# Designing a minibinder for an EthD domain-containing protein

The target is an EthD domain-containing protein from Elsinoe australis.

Target sequence: MSDGKFSIQVLYPASAAPTFNMDYYINVHVKKATDAFKDAGILSCIVSQLDPSSGYCVSTMMIFESKEAVEKNMSGPVAEELRNDVPNFSSEEPISLAGGVVSML

Starting binder sequence: GAERLREIFDDLRERLAAVLGAGEPDTQRFLRTIKSNEELVLKDISKARELIARIREYATAKFSEHRAEVEAIFDDIERLAA

Predicted starting complex, target first:
Amino acid sequence: MSDGKFSIQVLYPASAAPTFNMDYYINVHVKKATDAFKDAGILSCIVSQLDPSSGYCVSTMMIFESKEAVEKNMSGPVAEELRNDVPNFSSEEPISLAGGVVSML
Amino acid sequence: GAERLREIFDDLRERLAAVLGAGEPDTQRFLRTIKSNEELVLKDISKARELIARIREYATAKFSEHRAEVEAIFDDIERLAA
């Protein structure tokens, strides 16, 4: 069931919270990403507003059908456009965490 | 209206750029985020004031070495948006 699936988690630092534009993020940035990836192996995208005491204010978890799907989507011109779009909603750069999915309910 | 609020945000961004350094990456990112957020509030003075307060919160924490200048800018801007 989870064999071969791969996750990318994007985390925005808590310091971005005061000026983070969630409406733009969801309706423009994430929509562009998911539209671009839907025929390229993305399975889910979950945006969570986090308690800033964790050190982060926003998390986006994406699950892809394979590591190859991640590599294809993250190395293309759309991914560059998405990275360049970050200042439109976040005053801080995010970090990205990647890993193989080992269990899903 | 909207034109008056646009003038206030233009003034805010210009003054922040002058104090924080227009060529600095942190400054440029900040100014772009302001621009994106301001478009959501140009017709609602109450939301514009809330945004100005959030921008102030970020700026005073991020650019603490310029705190006095930043606070002076926001004191003026908040008065104009009153």

The structures and the effects on binding described here are all plausible guesses from a structure prediction model; nothing was measured in a lab.

## Helix 3 against P18 and T19

The first step was the mutation R54K, on the binder's third helix. Once the R54K variant was adopted, the binder was predicted to bind the target far more loosely. In the starting sequence, R54 lay against the target's P18 and hydrogen-bonded to its backbone. K54 only grazed P18 and T19, with no hydrogen bond, and the binder's S36 also lost its bond to the target's N21. Lysine keeps the positive charge but has fewer hydrogen-bonding groups than arginine, which probably explains some of the drop. The starting sequence remained the parent sequence.

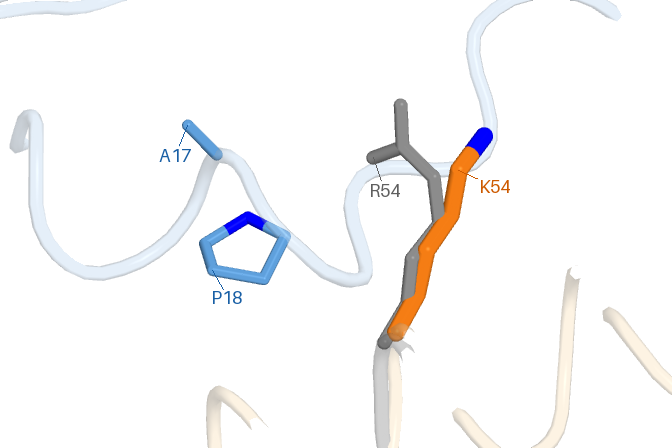
Close-up of R54K beside the target's A17 and P18, with the old side chain in gray, the new one in orange and the target's residues in blue. These views use one predicted model apiece and draw its polar contacts as dashes; a bond that most other predictions lack is treated as absent in the text.

The next step was I55T, one residue along the same helix. Predicted affinity for the I55T variant went up, by a clear margin. The position itself hardly changed: both I55 and T55 made only slight contact with the target's T19. The differences lay on helix 2, where the binder's T33 now also packed against F89 and S91, and N37 traded its packing on N21 for a hydrogen bond to it. S36 lost its own bond to N21. Threonine is smaller and more polar than isoleucine, which may suit this spot, but the local contacts don't show why. I55T was kept, and the sequence carrying it became the parent sequence.

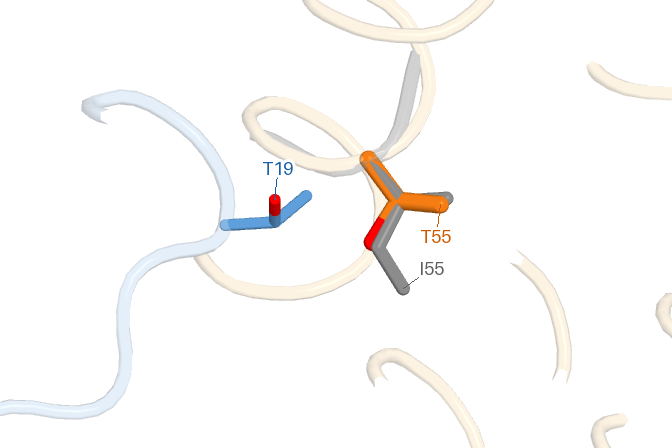
Close-up of I55T beside the target's T19.

Y58E came next, one helical turn further on. Honestly, the Y58E mutant looked like a big step backward in the predictions. In the parent sequence, Y58 packed against the target's S15, P18, T19, S91 and E92, and hydrogen-bonded to both the backbone of S91 and E92. With E58, the model could not settle on a reliable placement, so there are no new contacts to read. Glutamate has no aromatic ring to cover those residues, and its negative charge would sit poorly beside the target's E92; that is the likely reason for the drop. The parent sequence did not change.

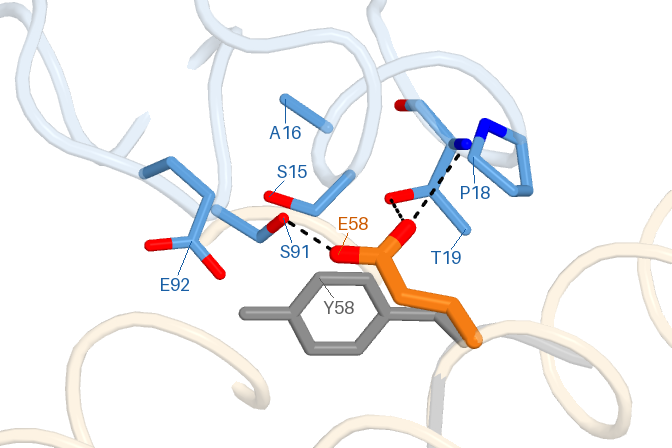
Close-up of Y58E among the target's S15, A16, P18, T19, S91 and E92.

The following step returned to position 55 with T55L. Once the T55L variant was adopted, the binder was expected to bind the target much more loosely. L55 touched T19 as lightly as T55 had. On helix 2, S36 gained hydrogen bonds to the target's N21 through both its side chain and its backbone, and N37 packed on N21. T33, however, lost its packing on F89 and S90 and its hydrogen bond to the backbone of S91. A larger, greasier side chain seems unwelcome at 55, though how it would disturb T33 isn't clear from the contacts. T55 stayed in the parent sequence.

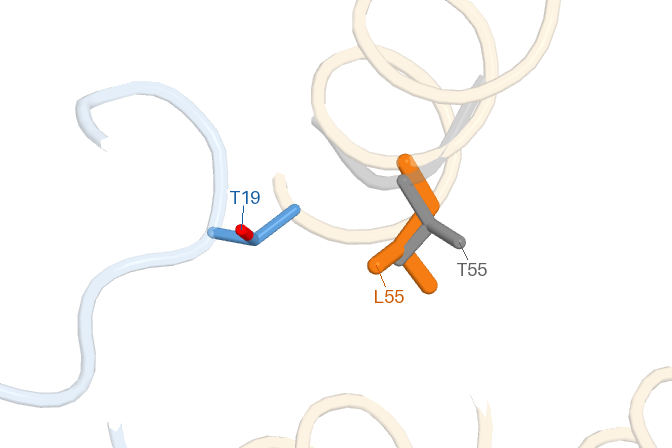
Close-up of T55L beside the target's T19.

## Helix 2 against N21 and the S90 loop

T33E moved the work to the binder's second helix. Predicted affinity for the T33E variant went down sharply. T33 was a busy residue in the parent sequence: its backbone paired with that of the target's P87, its side chain hydrogen-bonded to the backbone of P87, S90 and S91, and it packed against F89, S90 and S91. The E33 variant had no dependable predicted placement, so its own contacts are unknown. Glutamate is longer than threonine and negatively charged, and probably could not fit where the small hydroxyl side chain had. The parent sequence kept T33.

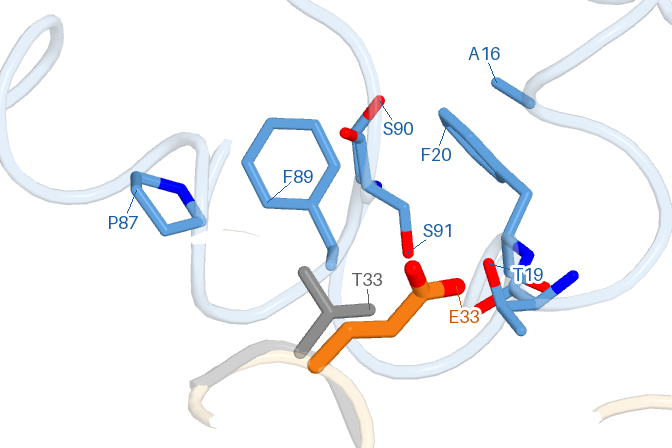
Close-up of T33E, with the variant laid onto the earlier design's pose, near the target's A16, T19, F20, P87, F89, S90 and S91.

Next was L40Q, further along helix 2. Honestly, the L40Q mutant looked like a clear improvement in predicted binding. L40 had done little more than brush the target's N21, a loop residue. Q40 made a hydrogen bond to it instead. A nonpolar side chain has nothing to offer an asparagine's polar group, while glutamine does, and that new bond is the likeliest source of the gain. L40Q joined I55T in the parent sequence.

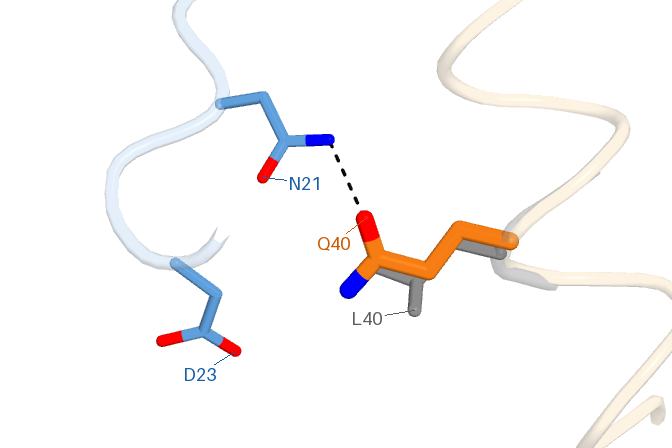
Close-up of L40Q near the target's N21 and D23.

F30L followed, near the other end of helix 2. Once the F30L variant was adopted, the binder was predicted to bind the target far more loosely. F30 had made only marginal contact with the target's S91, and the model gave no trustworthy placement for the L30 variant. Leucine is smaller and lacks the aromatic ring, but so slight a contact does not explain so large a drop. The parent sequence kept F30.

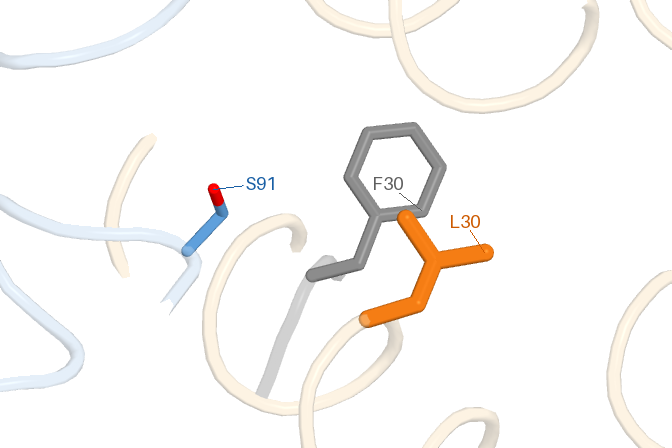
Close-up of F30L beside the target's S91.

The next step, T33H, went back to position 33. Predicted affinity for the T33H variant went down a great deal. H33 was far from idle: it hydrogen-bonded to T19 and to the backbone of T19 and P87, and it packed on T19, F89, S90 and S91. What it lost was the backbone pairing with P87 and the bonds to the backbone of S90 and S91. Elsewhere, the binder's R32 lost its bond to N88, Q40 its bond to N21, and R54 its bond to the backbone of P18. Histidine's larger ring probably forced the helix to sit differently. The parent sequence was unchanged.

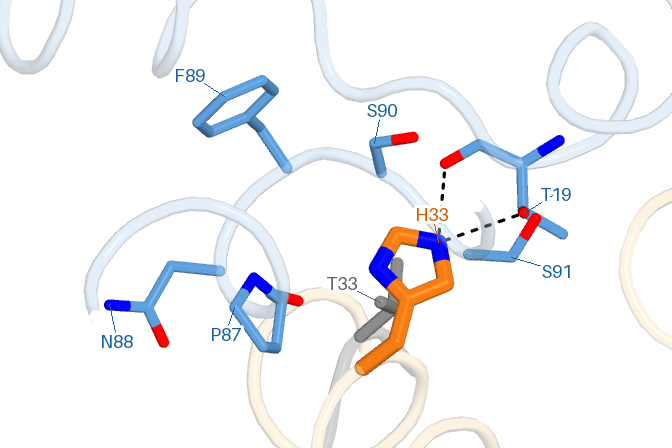
Close-up of T33H among the target's T19, P87, N88, F89, S90 and S91.

T33Y put a bigger aromatic residue in the same place. Honestly, the T33Y mutant looked like a large step backward in the predictions. Y33 packed on the target's T19, S90 and S91 and hydrogen-bonded to the backbone of T19, but all of T33's bonds to P87, S90 and S91 were gone. Nearby, S36 packed on P87 and N37 bonded to its backbone, while R29 lost its packing on P87 and its salt bridge with E93, and R32 lost its bond to the backbone of N84. Tyrosine's bulk is the probable cause. T33 stayed.

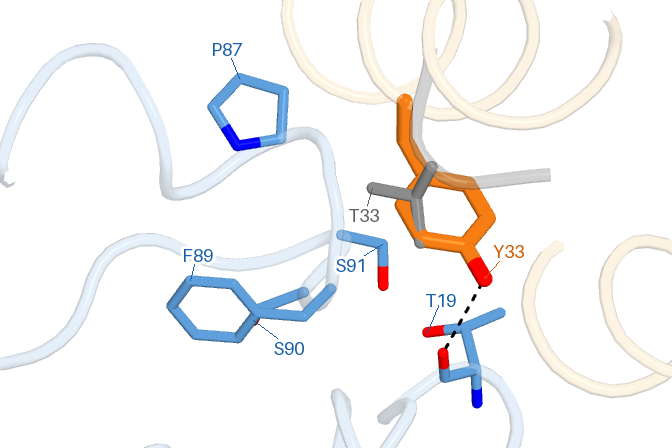
Close-up of T33Y among the target's T19, P87, F89, S90 and S91.

## Both helices around T19

R54G returned to helix 3. Once the R54G variant was adopted, the binder was expected to bind the target much more loosely. By now R54 packed on the target's P18 and hydrogen-bonded to the backbone of both A17 and P18. G54 was left with faint contact to P18 and T19. Glycine has no side chain with which to make those bonds, which likely accounts for much of the loss. The parent sequence kept R54.

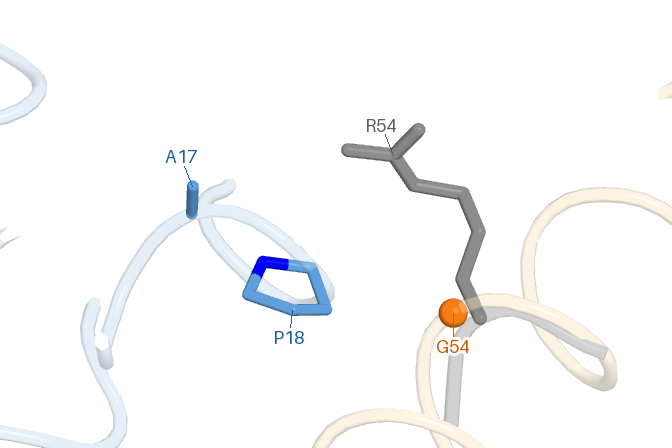
Close-up of R54G beside the target's A17 and P18.

T33I tested a nonpolar residue on helix 2. Predicted affinity for the T33I variant went down steeply. I33 still packed on the target's T19, F89 and S90, but made no hydrogen bonds at all. R29 picked up bonds to the backbone of S90 and E92, and the backbone of S36 bonded to N21; against that, Q40 lost its bond to N21 and Y58 its packing on S15. Isoleucine is only a little larger than threonine but has no hydroxyl, so the missing polar group probably mattered here. T33 was retained.

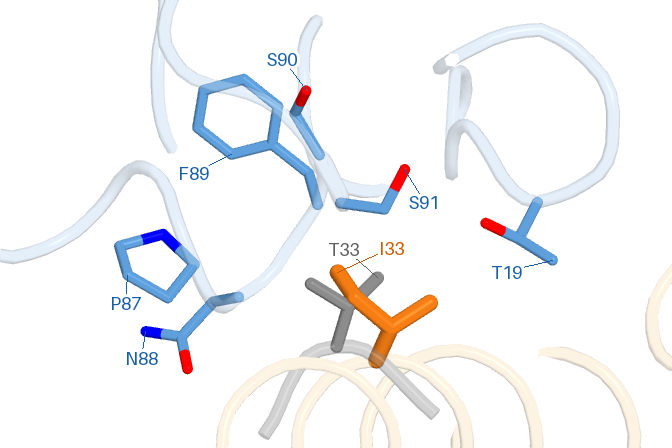
Close-up of T33I among the target's T19, P87, N88, F89, S90 and S91.

N37G came next, one turn along from T33. Honestly, the N37G mutant looked like a major step backward in predicted binding. N37 had hydrogen-bonded to N21 and to the backbone of T19, both on the target. G37 merely skimmed N21. T33 also lost its packing on F89 and S91 and its bond to the backbone of S91. With no side chain, glycine could not replace asparagine's bonds, a likely part of the drop. N37 remained in the parent sequence.

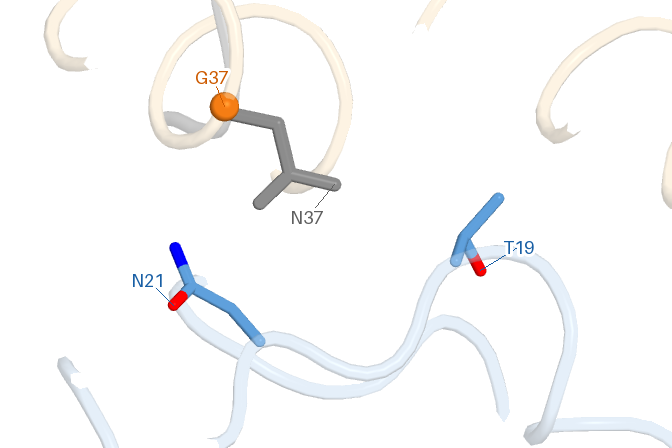
Close-up of N37G near the target's T19 and N21.

## Around P87 and E92

R32W changed a helix 2 residue facing the target's P87. Once the R32W variant was adopted, the binder was predicted to bind the target more loosely, by a clear but not large margin. R32 had packed on P87 and hydrogen-bonded to N88 and to the backbone of N84. W32 kept the first two contacts and added packing on N88, but lost the bond to N84, while T33 lost its packing on F89. Tryptophan's bulk may fit less easily than arginine's slender chain. R32 stayed in place.

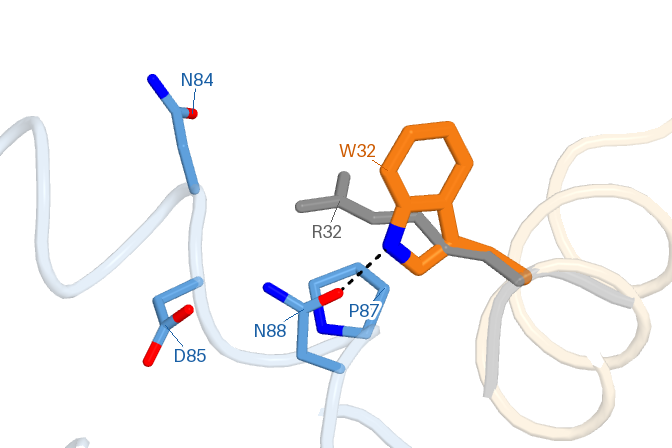
Close-up of R32W among the target's N84, D85, P87 and N88.

R32Y tried a different aromatic residue there. Predicted affinity for the R32Y variant went down heavily. Y32 kept only the packing on P87, losing the bonds to N88 and to the backbone of N84, and T33 no longer packed on S91. A rigid aromatic ring again seems a poor substitute for a flexible polar chain. The parent sequence stood.

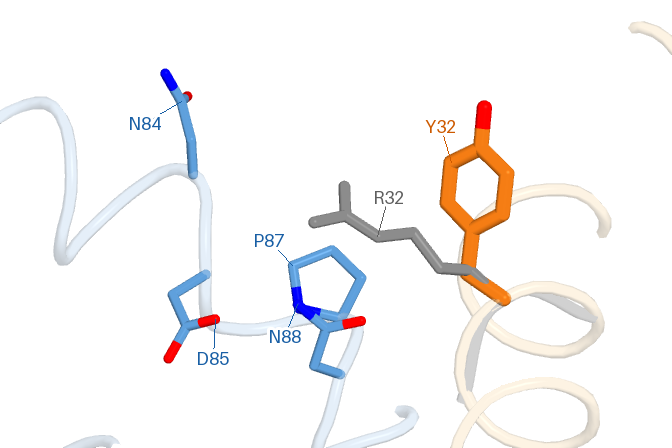
Close-up of R32Y among the target's N84, D85, P87 and N88.

The next step was K62R, on helix 3. Honestly, the K62R mutant looked like a step backward in the predictions, though not a drastic one. K62 had formed a salt bridge with the target's E92; R62 made only glancing contact with it. Arginine carries the same positive charge, so charge alone was apparently not enough, and its larger end group may fit less well. K62 was kept.

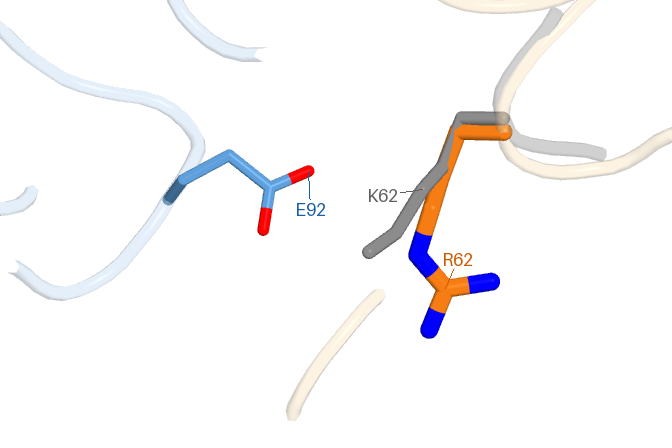
Close-up of K62R beside the target's E92.

K62N followed at the same position. Once the K62N variant was adopted, the binder was expected to bind the target far more loosely. N62 skirted S15 and E92 without a salt bridge. T33 gained packing on T19 but lost it on S91, S36 bonded to N21, and N37 packed on N21. Asparagine is shorter and uncharged, so it could not pair with E92 as lysine had, a probable reason for the fall. The parent sequence still carried K62.

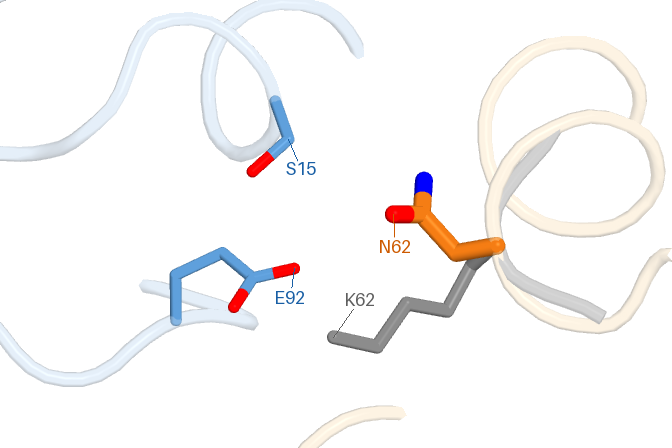
Close-up of K62N near the target's S15 and E92.

R32Q then put an uncharged polar residue at position 32. Predicted affinity for the R32Q variant stayed about the same. Q32 still packed on the target's P87 and hydrogen-bonded to N88, but lost the bond to the backbone of N84, and R29 lost its salt bridge with E93. Glutamine is polar and flexible like arginine, which may be why the change was tolerated. With no predicted gain, the mutation was not carried forward.

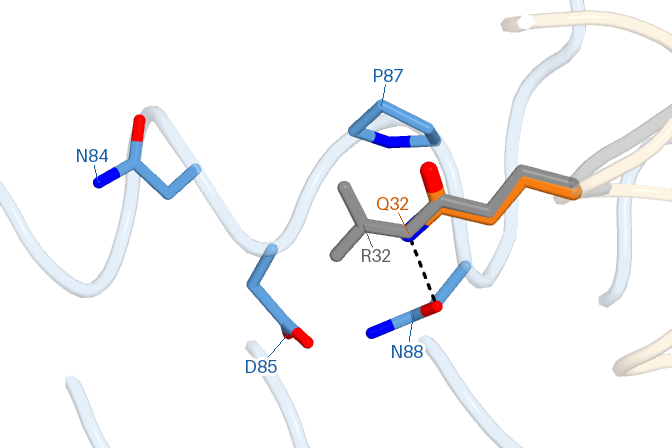
Close-up of R32Q among the target's N84, D85, P87 and N88.

The best sequence overall was therefore the one carrying I55T and L40Q, predicted to bind far better than the starting binder.

Final binder sequence: GAERLREIFDDLRERLAAVLGAGEPDTQRFLRTIKSNEEQVLKDISKARELIARTREYATAKFSEHRAEVEAIFDDIERLAA

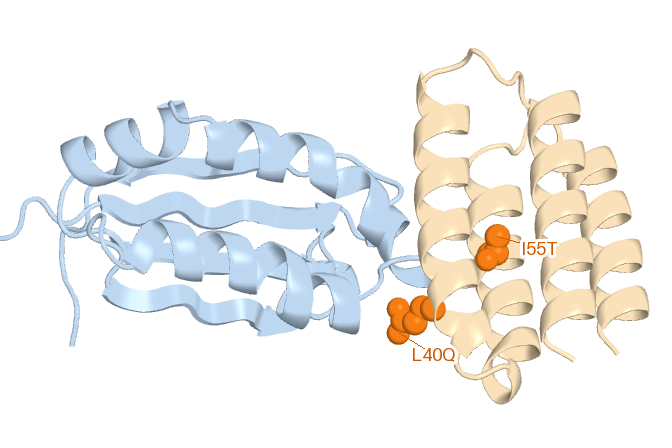
The whole final complex, with the target in pale blue, the binder in pale orange and the side chains that differ from the start as orange spheres.

## What this target wants from a binder

On helix 2, the predictions favor a small side chain with a hydroxyl at position 33, next to the target's P87, S90 and S91. Charged, aromatic and purely nonpolar replacements all fared much worse. They also favor polar side chains at 37 and 40, where asparagine and glutamine bond to N21; glycine at 37 is best avoided. Position 32 seems to want a flexible polar chain against P87 and N88, charged or not, rather than an aromatic ring. Phenylalanine is favored over leucine at 30, for reasons the contacts leave open.

On helix 3, arginine is favored at 54, where it reaches the backbone of A17 and P18; neither lysine nor glycine replaced it. Threonine is favored over isoleucine and leucine at 55, although its direct contact is slight. Tyrosine at 58 covers a wide patch from S15 to E92, and a negative charge there is best avoided. Lysine is favored at 62, opposite E92, with arginine a weaker choice and asparagine weaker still.